Mutating a minibinder against a Bacteroidota HAD family hydrolase

The target is a HAD family hydrolase from Bacteroidota, possibly a single domain of the full protein.

Target sequence: MVISFDLDDLLIPGTKKFDTESQNLFQKITGVEKIRKGTIALFRELRERGHSIYIYTSSYRKQSSINFIFKSHGIPVDFAINRQIHNKELKERKNISSKLPSAFGIDLHIDDSDGVAIEGERFNFRIIIIKEDDCNWIKSILNKI

Starting binder: MSDDDNIFEVEVPGGTFRFDFDKGTFQARMDSKAAYDRNQRLIKEVQAEFSAVYRRLREERAQ

This is the structural model for those sequences.
């Protein structure tokens, strides 16, 4: 499958907080953003199972900046969709939904927002909602694949 | 391979650090010899950490 992940408030702390992966000197020097504890293990497991991993964010972060976050932890991402790419691909449809994973060949989207879950029902795309206090969020995802 | 997707540069006090994730190389471009001398230990430590990250990334791509 092609599995996509939101960025802010799912994998990167923002208004929602959760435990993060430890950072080595390289990550501290570069100022790379912290990622949710368990992300390294999850991405390795998904890749070992033969899945592709996308990032799909509503932010305007450059693709290179998004890729760098994960490269800095030694875990590749296959494609990063930012707001610019979303807008360019969807054009006049860019505002019908905050995210439209089906337009990018995504089979499953992971997000923290109940609003995106409502969009999944409306536009028929598969989504799993993960909350900041879910201590077993990796198992929750892996059990539903 | 895109140089932009595999090249990361960051400004640090006294210069710029450049990381090439395709070749696995680290380059410290310091503004002066004094800046190099002040940061020599840091440059060595960053090189070691980057090499470990690069090795891990290569292992993930092989799967």
């Amino acid at each position: 499958m092609v599995i996509s992940f939101d960025l802010d408030d799912l994998l990167i702390p923002g208004t929602k907080k959760f435990d993060t992966e430890s950072q080595n000197l390289f990550q501290k020097i570069t100022g790379v953003e912290k990622i949710r504890k368990g992300t390294i293990a999850l991405f390795r497991e998904l890749r070992e199972r033969g899945h592709s991993i996308y990032i799909y964010t509503s932010s305007y972060r450059k693709q290179s900046s998004i890729n760098f976050i994960f490269k800095s932890h030694g875990i590749p991402v296959d494609f990063a969709i930012n707001r610019q790419i979303h807008n360019k691909e969807l054009k006049e449809r860019k505002n019908i939904s905050s995210k439209l994973p089906s337009a990018f060949g995504i089979d499953l989207h992971i997000d923290d927002s109940d609003g995106v879950a409502i969009e999944g029902e409306r536009f028929n795309f598969r989504i799993i909602i993960i909350k900041e206090d879910d201590c077993n969020w990796i198992k929750s995802i892996l059990n539903k694949i | 391979m895109s140089d932009d997707d595999n090249i990361f540069e960051v400004e640090v006090p006294g210069g710029t650090f450049r990381f090439d994730f395709d070749k696995g190389t680290f380059q410290a471009r310091m503004d002066s010899k004094a800046a190099y001398d002040r940061n020599q230990r840091l440059i060595k430590e960053v090189q070691a950490e980057f090499s470990a990250v690069y090795r891990r990334l290569r292992e993930e791509r092989a799967q």

All structures and binding effects here are computed estimates, and it would take experiments to confirm them.

The first variant pairs F19L with E49F. Once both are in the sequence, predicted affinity is lower. In the starting binder, F19 on the second strand rests against target F26, while E49 on the helix hydrogen bonds to target N24. Leucine gives up an aromatic ring, and phenylalanine at 49 cannot make that side-chain hydrogen bond. Either could hurt, but they change together and the model cannot place this variant reliably, so the blame stays unassigned.

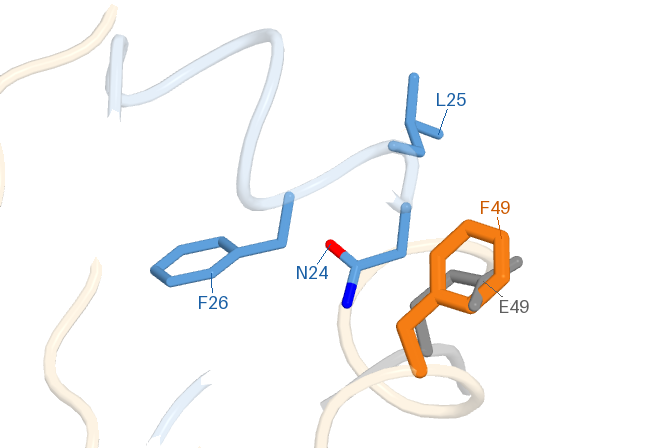
E49F near target N24, L25 and F26, with the old side chain in gray, the new one in orange and target residues in blue. These views use one predicted model apiece and draw its polar contacts as dashes; the text goes by what most predictions agree on, which may be fewer bonds.

Under F8V and F21Y together, the interface is expected to weaken. Binder F8, on the first strand, lies against target T30 and F68, and F21, in a loop, touches target F26, F68 and K71. Valine has much less reach than phenylalanine, and tyrosine brings a hydroxyl into a largely greasy patch. Both are plausible costs, though there is no dependable pose to show what either new side chain does.

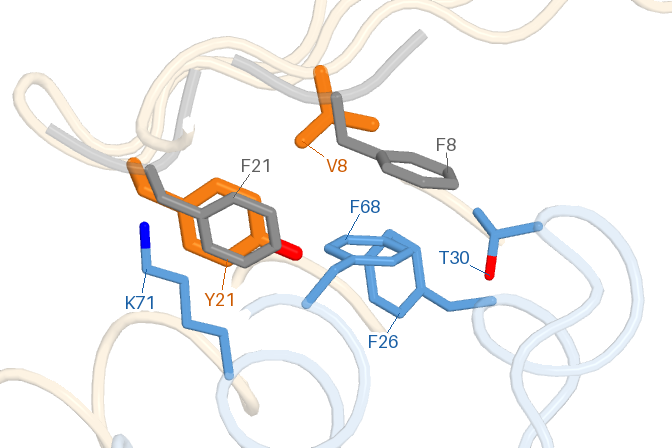
F8V and F21Y with target F26, T30, F68 and K71.

Predicted binding after D4Y is essentially unchanged. D4, in the binder's N-terminal loop, only grazes target S64, and tyrosine finds no lasting contact. Farther away, binder E60 picks up a backbone hydrogen bond with target R47 and a contact with I75, with no net benefit. A large aromatic presumably adds little without a surface to lie on, and the starting design remains the current lead.

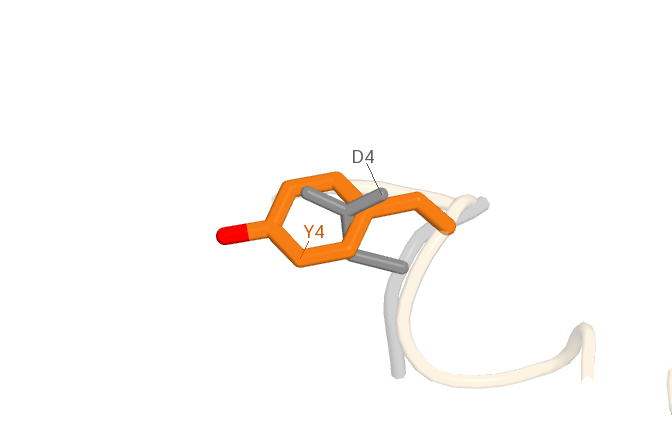
D4Y, with no target residue near enough to draw.

Computationally, the binder carrying E60L binds comparably to the current lead. E60, near the end of the binder helix, forms a salt bridge with target R44 and leans on P76. Leucine cannot keep the charge pair, so the tie suggests that this bridge contributes little at this stage. The new pose is too uncertain to tell whether hydrophobic contact compensates.

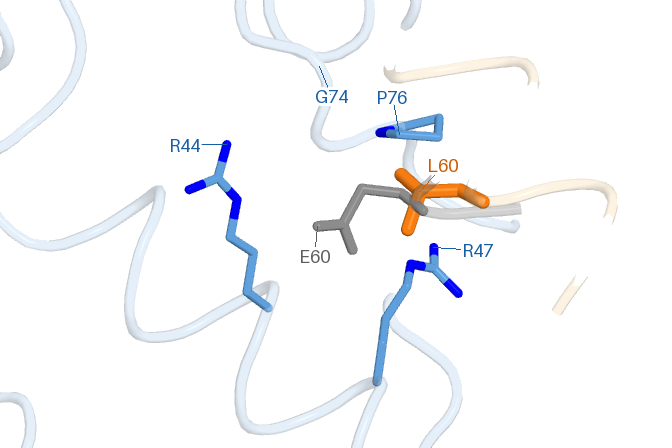
E60L with target R44, R47, G74 and P76.

With R56H, modelled binding holds steady. Binder R56 sits on the helix against target G74 and R44, which puts two positive charges close together. Histidine removes that pairing and hydrogen bonds to R44, but no longer makes the arginine's packing contacts. The gain and loss may simply cancel, and the mutation is not kept.

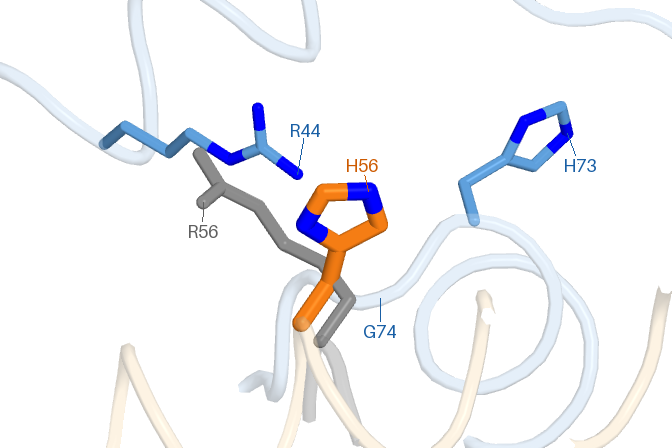
R56H with target R44, H73 and G74.

Once E49Q is in the sequence, predicted affinity stays about the same. The glutamate's hydrogen bond to target N24 gives way to hydrogen bonds from glutamine to the backbone of target L25 and F26, with packing against N24 and L25. Those backbone groups lie at the start of a target helix, where exposed NH groups welcome an acceptor. A neutral amide can serve, but it brings no clear advantage here.

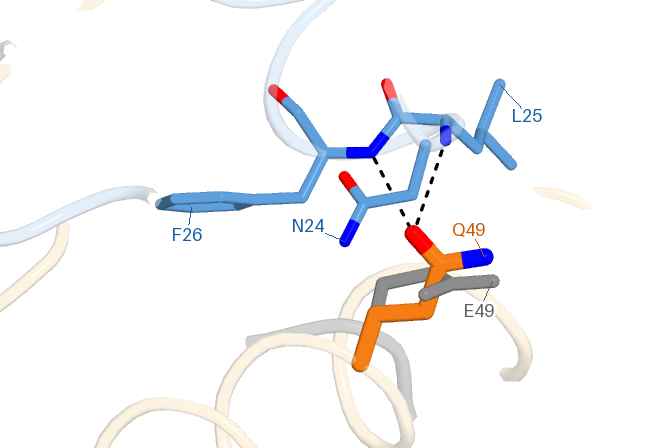
E49Q with target N24, L25 and F26.

Under E49I, the computed interface becomes neither stronger nor weaker. Isoleucine has no polar group to replace the hydrogen bond between binder E49 and target N24, and its own contacts cannot be read from an unreliable pose. The original bond seems dispensable in this background. The current lead keeps E49.

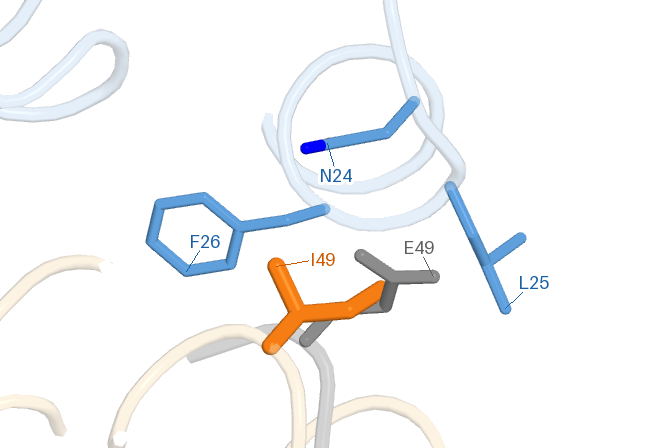
E49I with target N24, L25 and F26.

Binding after D5S is tentatively predicted to be unchanged. In the binder's N-terminal loop, D5 makes a backbone hydrogen bond with target K71. A main-chain interaction can survive a side-chain swap, which might explain the tolerance, although the serine variant is not placed well enough to check.

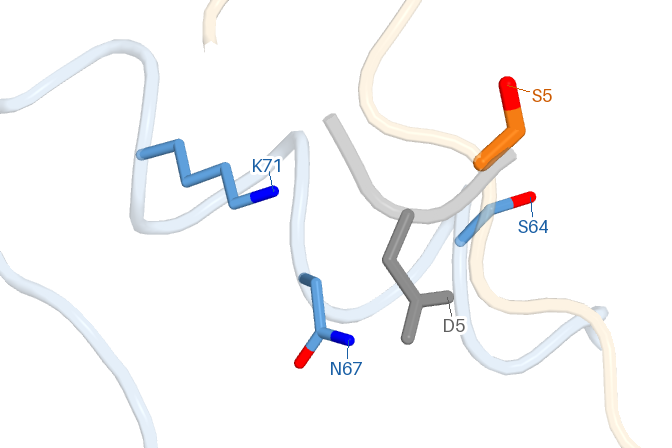
D5S with target S64, N67 and K71.

Computationally, the binder carrying F50R binds less favorably than the current lead. F50 projects from the binder helix onto target F26, the same ring that binder F19 and F21 touch. No trustworthy pose emerges for arginine, but the likely problem is that a flexible, charged side chain is a poor substitute in an aromatic cluster. As a single mutation, this points directly to the value of F50.

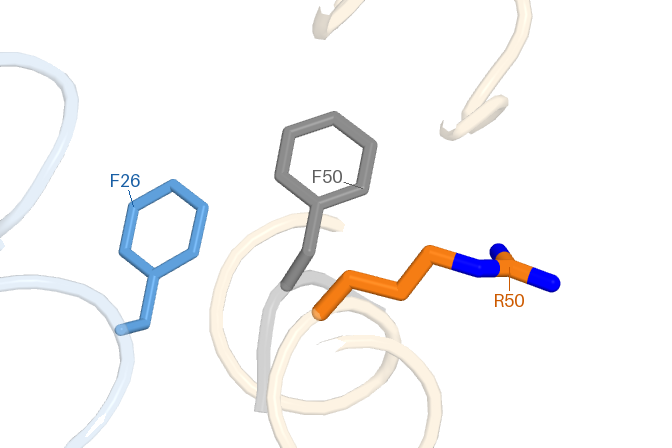
F50R with target F26.

With F8Y, modelled binding improves. Tyrosine keeps the strand's packing against target T30 and F68, and two contacts appear along the binder helix: V53 with target F26, and R61 with target P76. My reading is that keeping the ring preserves the fit, while the hydroxyl suits the polar surroundings of T30 and may help the binder settle. The local contacts alone do not explain the gain. F8Y is carried forward in the current lead.

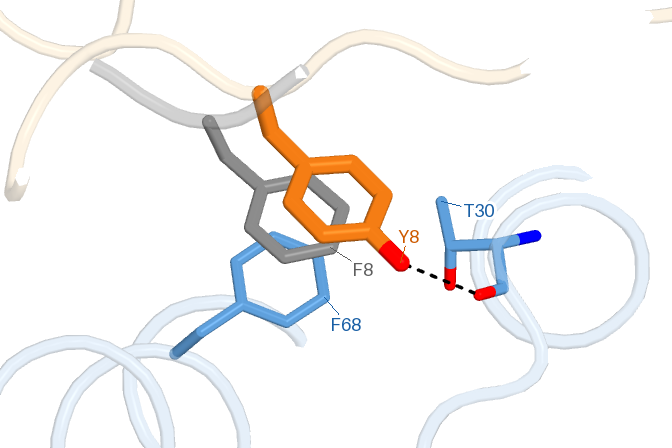
F8Y with target T30 and F68.

Once E49K is added, predicted affinity is lower. In the current lead, with Y8 present, binder E49 lies against target N24 and L25 and hydrogen bonds to the backbone of L25 and F26. Lysine cannot accept those bonds, and it brings a positive charge to the partially positive N-terminal end of a helix. That mismatch is a reasonable explanation, though the lysine pose itself is uncertain.

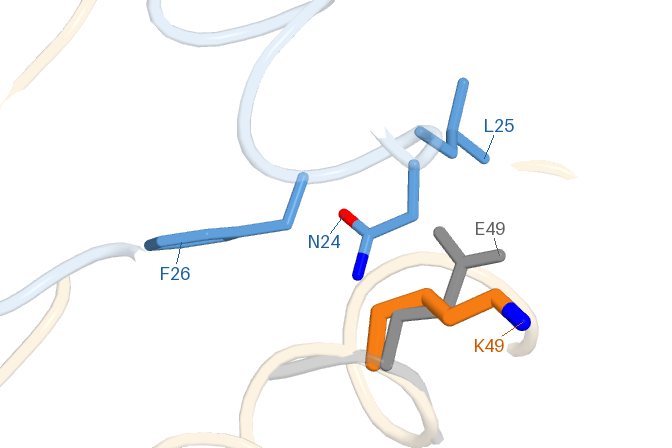
E49K with target N24, L25 and F26.

Under E49D, the interface is expected to become much stronger. Aspartate keeps the hydrogen bonds to the backbone of target L25 and F26 and the contact with N24, but packs against F26 where glutamate touched L25. Elsewhere, binder Q63 meets target E48, and a salt bridge that binder D5 has been making with target K71 disappears.

Aspartate is a classic partner for the start of a helix. Being one carbon shorter than glutamate, it has less flexibility to lose and may let the two surfaces sit more snugly. That would fit the earlier variants: glutamine and isoleucine are no better than glutamate, and lysine is worse, so the benefit seems to require both a short side chain and a good acceptor. The current lead now carries F8Y and E49D.

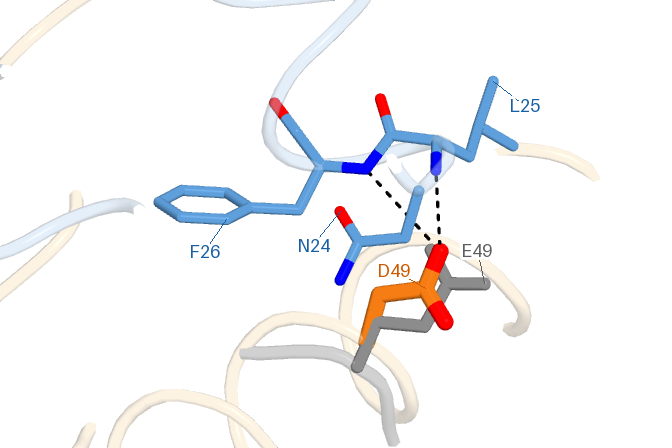
E49D with target N24, L25 and F26.

Binding after L42V and E45Q is tentatively predicted to improve. Both positions are on the binder helix and touch target L25. The smaller V42 pulls back until it only brushes target L25 and I29, while Q45 keeps the contact with L25 and drops the negative charge. Less crowding could help, as could a neutral side chain beside a leucine, but the contacts show no obvious gain and neither mutation is tested alone. Both join the current lead.

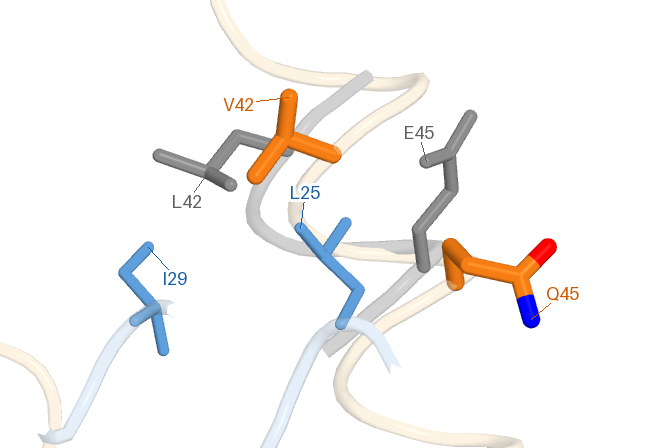
L42V and E45Q with target L25 and I29.

Computationally, the binder carrying D4S and L57Y binds about as well as the current lead. Binder position 4 has no stable target contact with either side chain. On the helix, Y57 covers the same target residues as leucine (K71, G74, I75 and P76) and adds a main-chain hydrogen bond with G74. Binder F21 also regains contact with target F26, and binder R56 reaches target I40 and the backbone of H73. The site appears to have room for a ring, but the extra contacts yield no net gain, and neither mutation is kept.

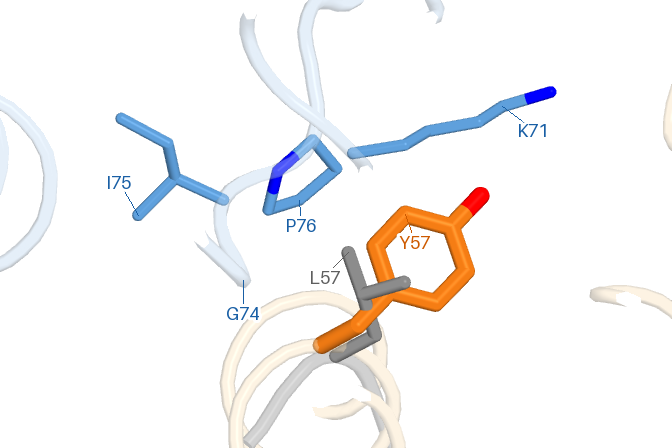
L57Y with target K71, G74, I75 and P76.

With V10I and D49E, modelled binding deteriorates. On the binder's first strand, V10 only skims target I29 and T30, whereas isoleucine packs against both. Glutamate at 49 keeps the backbone hydrogen bonds to target L25 and F26, but its packing shifts from F26 back to L25. Given the large effect of E49D alone, undoing it is the likelier cause, although a cost from I10 cannot be excluded. The current lead retains V10 and D49.

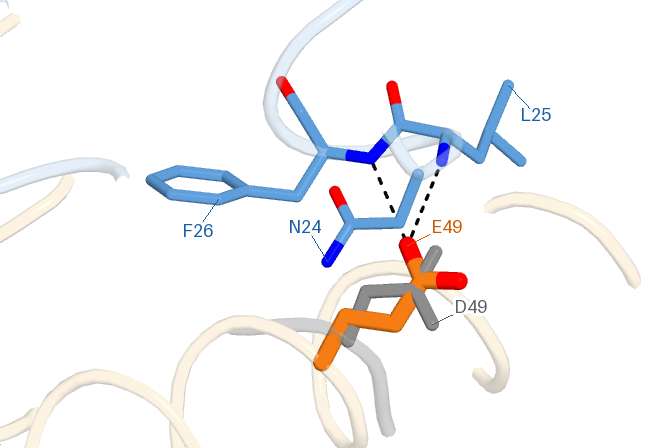
D49E with target N24, L25 and F26.

Once D3V is in the sequence, predicted affinity is about the same. Neither aspartate nor valine at this spot in the binder's N-terminal loop holds a contact with the target. Binder R56 comes to rest against target R44, to no evident effect. As with position 4, the side chain probably lies too far out to matter, and the mutation is dropped.

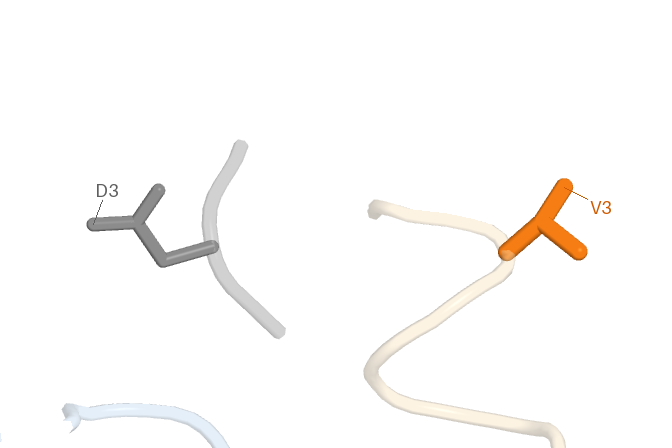
D3V, with the old binder laid onto the new pose and no target residue close enough to draw.

The best design overall carries F8Y, L42V, E45Q and E49D. It is predicted to bind far better than the starting design, and its interface is modelled with confidence. In this structure, binder Y8 also hydrogen bonds to the backbone of target T30, which offers a possible role for its hydroxyl.

Final binder: MSDDDNIYEVEVPGGTFRFDFDKGTFQARMDSKAAYDRNQRVIKQVQADFSAVYRRLREERAQ

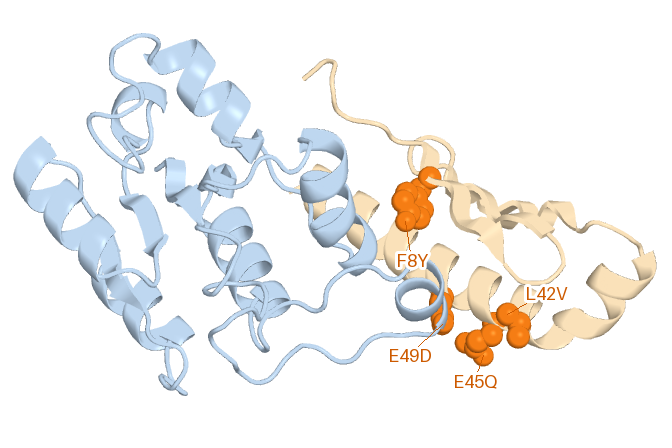
The whole final complex, with the target in pale blue, the binder in pale orange and the side chains that differ from the start as orange spheres.

For this target, the predictions favor a short acidic side chain at binder position 49, accepting hydrogen bonds from the backbone of target L25 and F26. Around it they favor hydrophobic cover: binder F19, F50 and V53 on target F26, V12 and F17 on target I29, F21 on target F68 and K71, and tyrosine at 8 on target T30 and F68. Near target L25, the preferred pair is a small valine at 42 with a neutral glutamine at 45. Binder L57 covers target K71 and the G74 to P76 loop, where tyrosine also appears to fit.

The predictions argue against a positive charge at binder position 49 or 50, against lengthening D49 to glutamate and, less certainly because those mutations come in pairs, against shrinking the aromatics at 8 and 19. The substitutions tried at binder positions 3, 4, 5, 56 and 60 make little computed difference, so the modelled gains lie mainly in fitting the target's N24 to T30 stretch and neighboring F68.